A minibinder against an HTH hxlR-type domain-containing protein

Target sequence: MRENLGIATNILSDRLARLVQAGVFRKTPYGSGDRFEYRFTEMGLDLYKPMLVMMAWGDRWLANGKPPMRLRHKKCGNDFSAVVVCSECKKPISAKDTDYKLRYPFDL

Starting binder sequence: SKAVNEGISALAELVKQAGKVYDVFKESVRKGDSLEEAGAKVAAALLPMIKIVYPLLPLIVRLYKIAADNPDEPLDVDPNN

Backbone model:
Amino acid sequence: MRENLGIATNILSDRLARLVQAGVFRKTPYGSGDRFEYRFTEMGLDLYKPMLVMMAWGDRWLANGKPPMRLRHKKCGNDFSAVVVCSECKKPISAKDTDYKLRYPFDL
Amino acid sequence: SKAVNEGISALAELVKQAGKVYDVFKESVRKGDSLEEAGAKVAAALLPMIKIVYPLLPLIVRLYKIAADNPDEPLDVDPNN
């Protein structure tokens, strides 16, 4: 019985370890034993935003007109998709409307 | 819970795939590629990553909703519940 659970526990443990190592979860002791609790970090919660951008792109280009999920914004009541805007003027951006300079030498 | 465990597996896969794209960038820099060549290699790596991750996104969204609905509770990672 425990052999099959042990294999499943190892797979889940590997997934949790990856998320902790990446800083997406934090792991804290539970009680006095060898058990742990897992919670999102602030960094891990913020990963939701790039995920929404990936979803918007995939819904447009990969879904073949059949996106699998609708998202509703609770505050305004509308179905929505993520858009990317300038932090300063709030207007949409595209690659041709941007330029860059390195803040530091690109020297590794 | 099953929903939490599935979401964790999907999120771990997203993180793994993002790491692979970042590794492409690091290897390109280590080899001395120009910024333009490194950017092209990263762009080429992004498409396979998104194709792997996109079908997993509903499971991940569900995990984030569970966390948002229970902000003071740890995730229920018990494989038997």

The site is largely hydrophobic and helical. Binder helix 1 lies against target L12, L16 and L19, helix 2 covers target M51, M54, M55 and W57, and a short strand pairs with target Y38. All structures and binding effects here are computed, not measured in a laboratory. Mutations are always in the binder, and each variant is compared with the reference, the best design so far.

1. L47I+D72N+P74V changes a helix 2 residue touching target W57 and loop residues that hydrogen-bond to target R39 (D72) or lie against target E37 and R39 (P74). Computed binding goes down. I47 keeps its contact, but N72 only grazes R39 and V74 shifts toward target Y30. Binder L75 loses target F40, so a rearranged loop may be the cost.

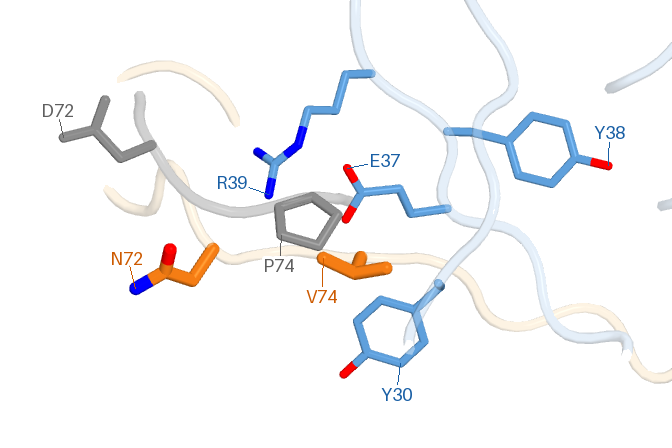
P74V and D72N near target Y30, E37 and R39, with old side chains gray, new ones orange and target residues blue. Dashes in these pictures mark polar contacts in a single prediction; the discussion ignores those that don't recur across predictions.

2. V29K+I50V alters helix 1 where it meets target F106 and L108, and helix 2 at target W57. The modelled interface improves, and this becomes the reference. K29 keeps only F106, while V50 adds target M54, as does binder V53. The smaller valine may let helix 2 settle closer, though neither mutation is tested alone.

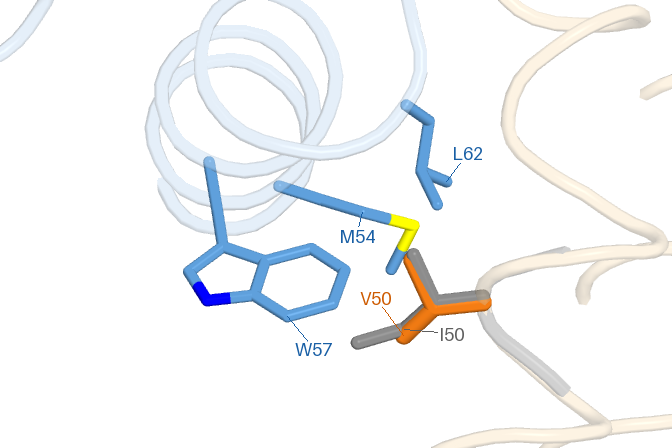
I50V beside target M54, W57 and L62.

3. N5M+A12N+K16Q replaces helix 1 residues touching target L12, R15 with L19, and R18, respectively. Predicted binding is essentially unchanged, and the reference stays. M5 keeps L12, N12 loses L19, and Q16 hardly reaches R18. Removing a positive charge near that arginine brings no net gain in this combination.

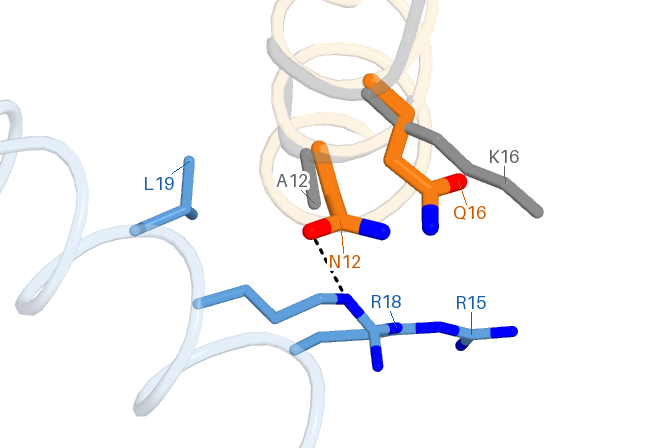
A12N and K16Q with target R15, R18 and L19.

4. In L14E+K29V+L75F, the old residues contact target M51 (L14), F106 (K29), and F25, Y38 and F40 (L75). The modelled interaction gets much weaker. V29 and F75 retain their partners, whereas E14 loses M51. A carboxylate in hydrophobic surroundings is the likeliest cause, since it gives up water without finding a countercharge.

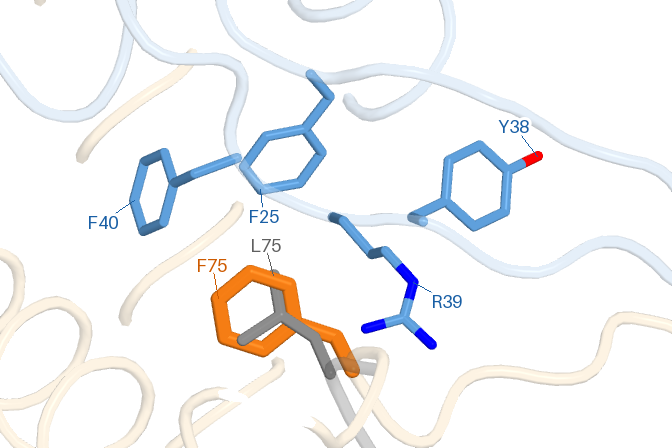
L75F among target F25, Y38 and F40.

5. K16E+D76Y+D78Y reverses the charge beside target R18 and replaces two strand aspartates that have no steady contacts. Computed binding goes up, and all three mutations enter the reference. E16 forms a salt bridge with R18. Y76 rests on target L12, L16 and Y38, and Y78 on target T9, S13 and L16, with backbone hydrogen bonds to target Y38 and F36, respectively. Charge pairing, hydrophobic burial and longer strand pairing may all contribute.

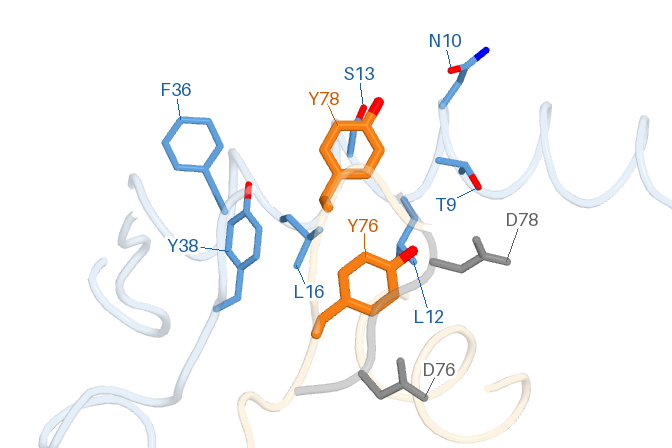
D76Y and D78Y near target T9, L12, S13, L16, F36 and Y38, with the old binder laid onto the new pose.

6. E16K+L57Y+Y64F changes the partner of target R18, a leucine among target M51, M54 and M55, and a tyrosine bonded to the backbone of target G44. Predicted binding is reduced. The salt bridge disappears, and F64 keeps its hydrophobic neighbours but has no hydroxyl for G44. Y57 gains backbone hydrogen bonds yet loses M54. Any of these losses could matter.

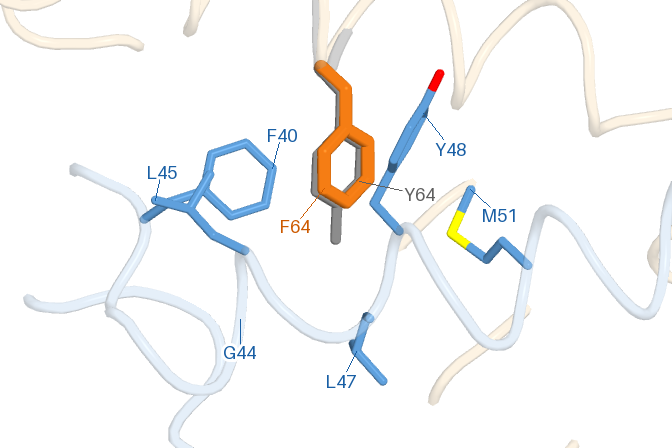
Y64F with target F40, G44, L45, Y48 and M51.

7. F25Y+K26Q+A40R changes a helix 1 ring touching target F106 and two residues without steady contacts. Predicted binding is stronger, making this the new reference. Y25 now lies against target L108, which binder K29 also reaches, while Q26 and R40 stay off the interface. A better fit to the target's C-terminal tail is possible, but the contacts do not settle the cause.

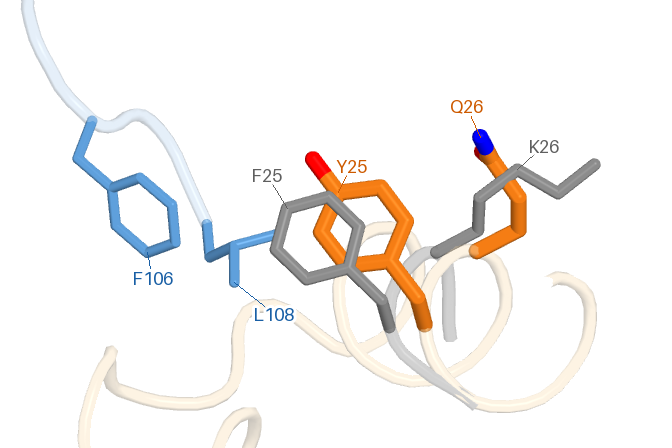
F25Y and K26Q near target F106 and L108.

8. N5E+Y25F+P71D involves a faint contact with target L12, the ring on target L108, and a backbone hydrogen bond to target R39. Computed binding holds about level, so the reference stands. E5 sits closer to L12, while F25 and D71 only brush their partners. This suggests the hydroxyl of binder Y25 is not essential.

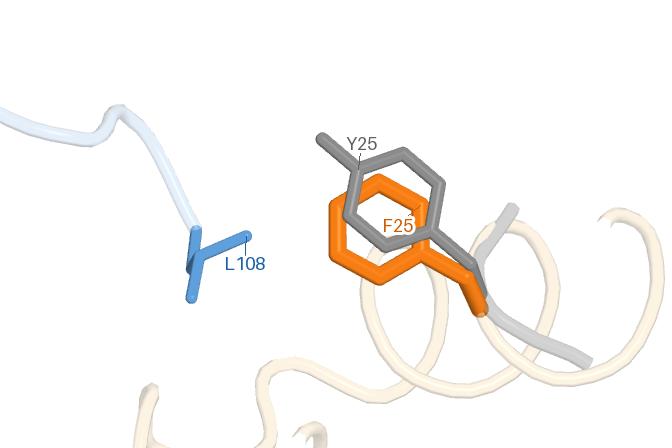
Y25F beside target L108.

9. Y54F+Y64D replaces both helix 2 tyrosines. Y54 lies along target M55, G58 and L62 and hydrogen-bonds to target D59, while Y64 sits among target F40, L45, Y48 and M51 and bonds to G44. The modelled interface deteriorates sharply. F54 still fits but loses the hydrogen bonds, and D64 keeps only faint contacts. Losing polar anchors and putting a charge in a hydrophobic pocket probably both hurt.

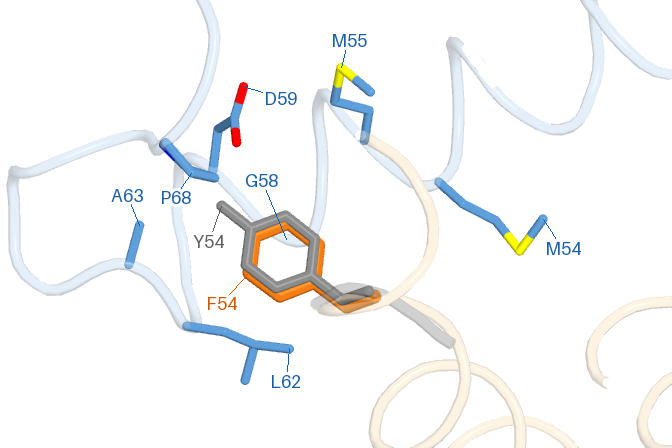
Y54F with target M55, G58, D59, L62 and P68.

10. L11F+L57I+E73V alters residues touching target L19, F25 and F40 (L11), the three target methionines (L57), and target R39 (E73). Predicted binding is about the same, and nothing is carried forward. F11 trades target F25 for V24 and L47, I57 keeps all three methionines, and V73 loses the backbone bond to R39. Both hydrophobic sites seem to accept other sizeable nonpolar side chains.

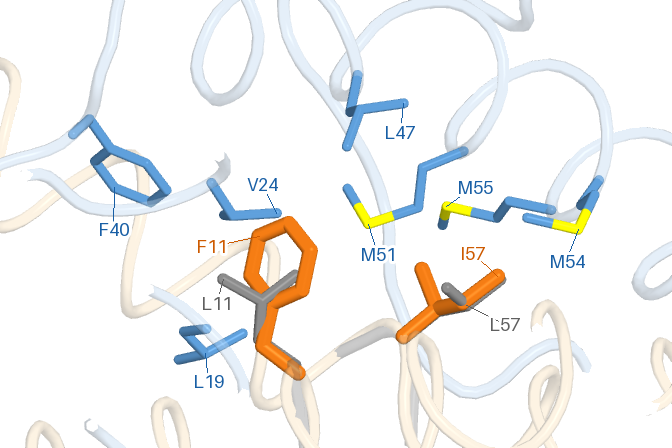
L11F and L57I among target L19, V24, F40, M51, M54 and M55.

11. I8Q+Y54F+D72V changes an isoleucine against target L12, L16 and F25, the tyrosine bonded to target D59, and a loop residue skimming target R39. Computed binding drops steeply. Q8 bonds to the L12 backbone but leaves target F25, and V72 bonds to R39 as binder E73 lets go. F54 again loses its hydrogen bonds to D59. That makes the hydroxyl a suspect, though a polar residue at position 8 may share the blame.

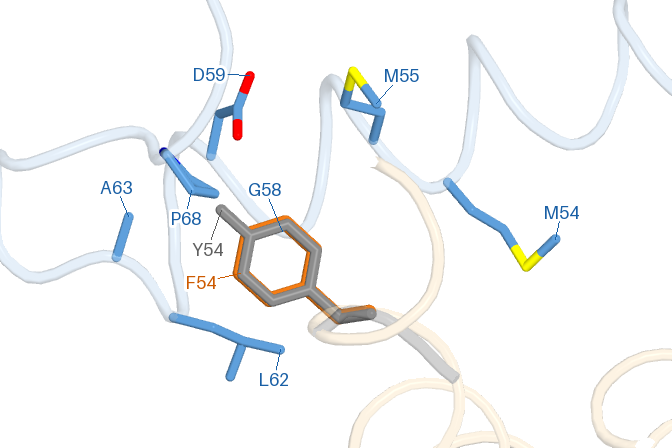
Y54F beside target G58, D59, L62, A63 and P68.

12. G19A+E73D+P74D changes a non-contacting glycine in helix 1, a loop residue whose backbone bonds to target R39, and the proline on target E37. The modelled interaction gets weaker. A19 makes no steady contact and D73 keeps the bond. D74 forms a salt bridge with R39 but sits near the negative E37. Repulsion may contribute, although the earlier decline with P74V also fits a need for proline's rigidity.

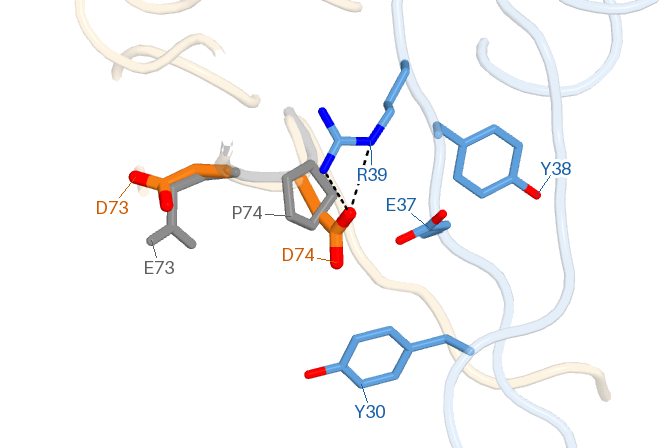
P74D and E73D near target Y30, E37 and R39.

13. L11V+A67L shrinks the leucine at target L19, F25 and F40 and enlarges an alanine that also meets F40. Predicted binding is weaker. V11 makes only glancing contacts, L67 gains no new partner, and binder L14 and Y64 lose target M51. Valine is probably too short for a pocket that accepts phenylalanine, though L67 could also crowd it.

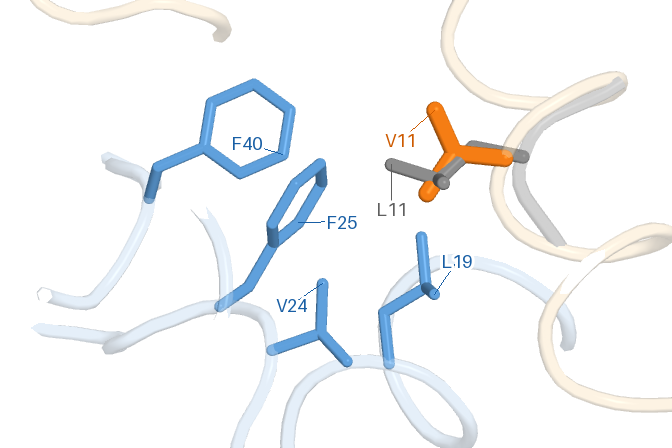
L11V with target L19, V24, F25 and F40.

14. E16Y+Y54E+N81Y replaces the residues that pair with target R18, D59 and R35, the last through a backbone hydrogen bond. Computed binding goes down a long way. Y16 touches R18 without a salt bridge, and Y81 leaves R35. E54 loses target M55 and L62 and brings a negative charge to D59, likely adding repulsion to the lost bonds.

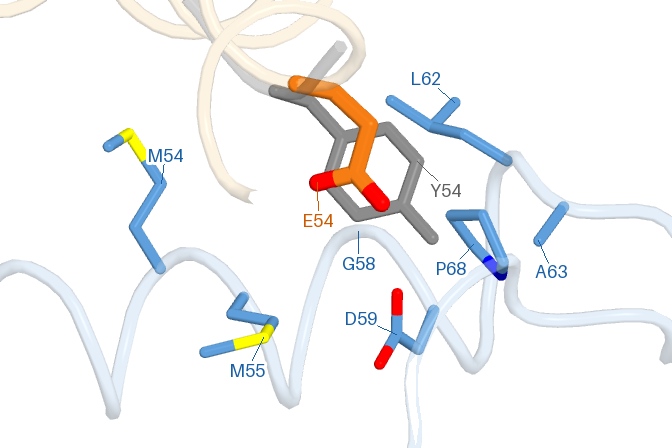
Y54E near target M55, G58, D59 and L62.

15. Y54L+D72N+L75Y changes the partner of target D59, the residue grazing target R39, and the strand leucine on target F25 and F40. Predicted binding is greatly reduced. N72 changes little and Y75 keeps its strand pairing, but L54 loses target M55 and D59. The missing tyrosine is the likeliest reason, although both aromatic replacements of L75 also occur in poor variants.

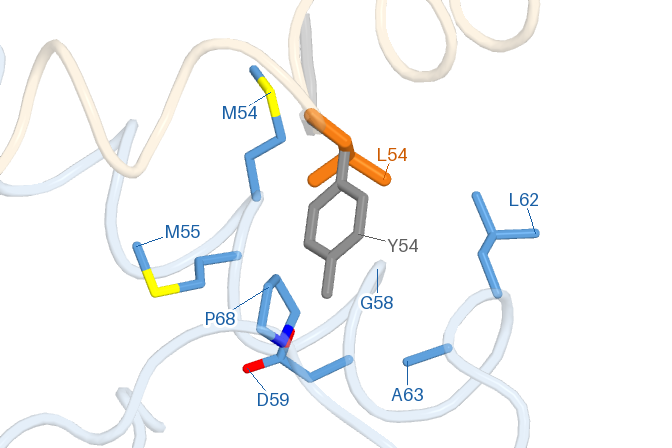
Y54L with target M54, M55, G58, D59 and L62.

16. E73D+N80T shortens the loop residue bonded to target R39 and replaces one with no steady contact. The modelled interaction is about as strong as before, and the reference is kept. D73 preserves the bond, as expected for one made by the backbone, and T80 stays clear of the target. This points away from E73D as the cause of the decline in variant 12.

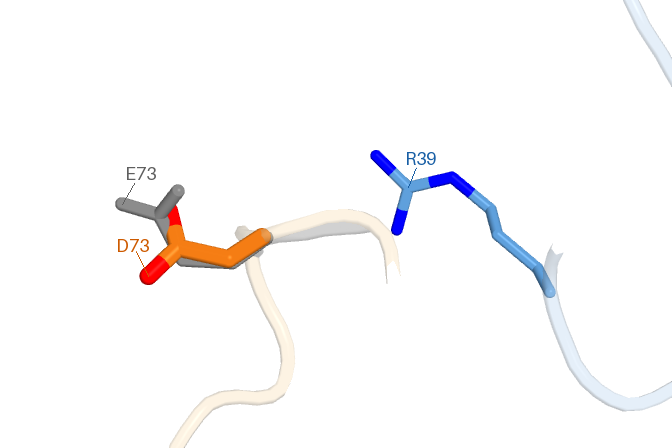
E73D beside target R39.

The best design is variant 7, which carries K16E+F25Y+K26Q+V29K+A40R+I50V+D76Y+D78Y. Its modelled interface is confidently predicted and far better than that of the start.

Final binder sequence: SKAVNEGISALAELVEQAGKVYDVYQESKRKGDSLEEAGRKVAAALLPMVKIVYPLLPLIVRLYKIAADNPDEPLYVYPNN

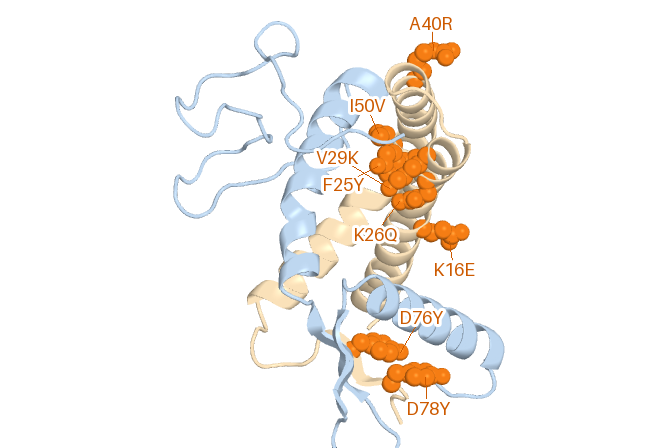
The final complex, with the target pale blue, the binder pale orange and side chains that differ from the start as orange spheres.

The predictions favor a broad hydrophobic face secured by a few polar bonds, though mutations always come in groups and individual roles are inferred. The clearest preference is tyrosine at binder position 54, bonded to target D59: every variant replacing it suffers a large predicted loss. Tyrosine also suits position 64, combining a ring for the pocket at target F40 and Y48 with a hydroxyl for target G44. Binder positions 8, 11, 14 and 57 favor sizeable nonpolar side chains, while valine fits position 50.

At the edges, the predictions favor glutamate at binder position 16 opposite target R18, tyrosines at 76 and 78 over target L16, and keeping binder P74 and L75. They argue against acids at binder positions 14, 54, 64 and 74, a polar residue at 8, and a short side chain at 11.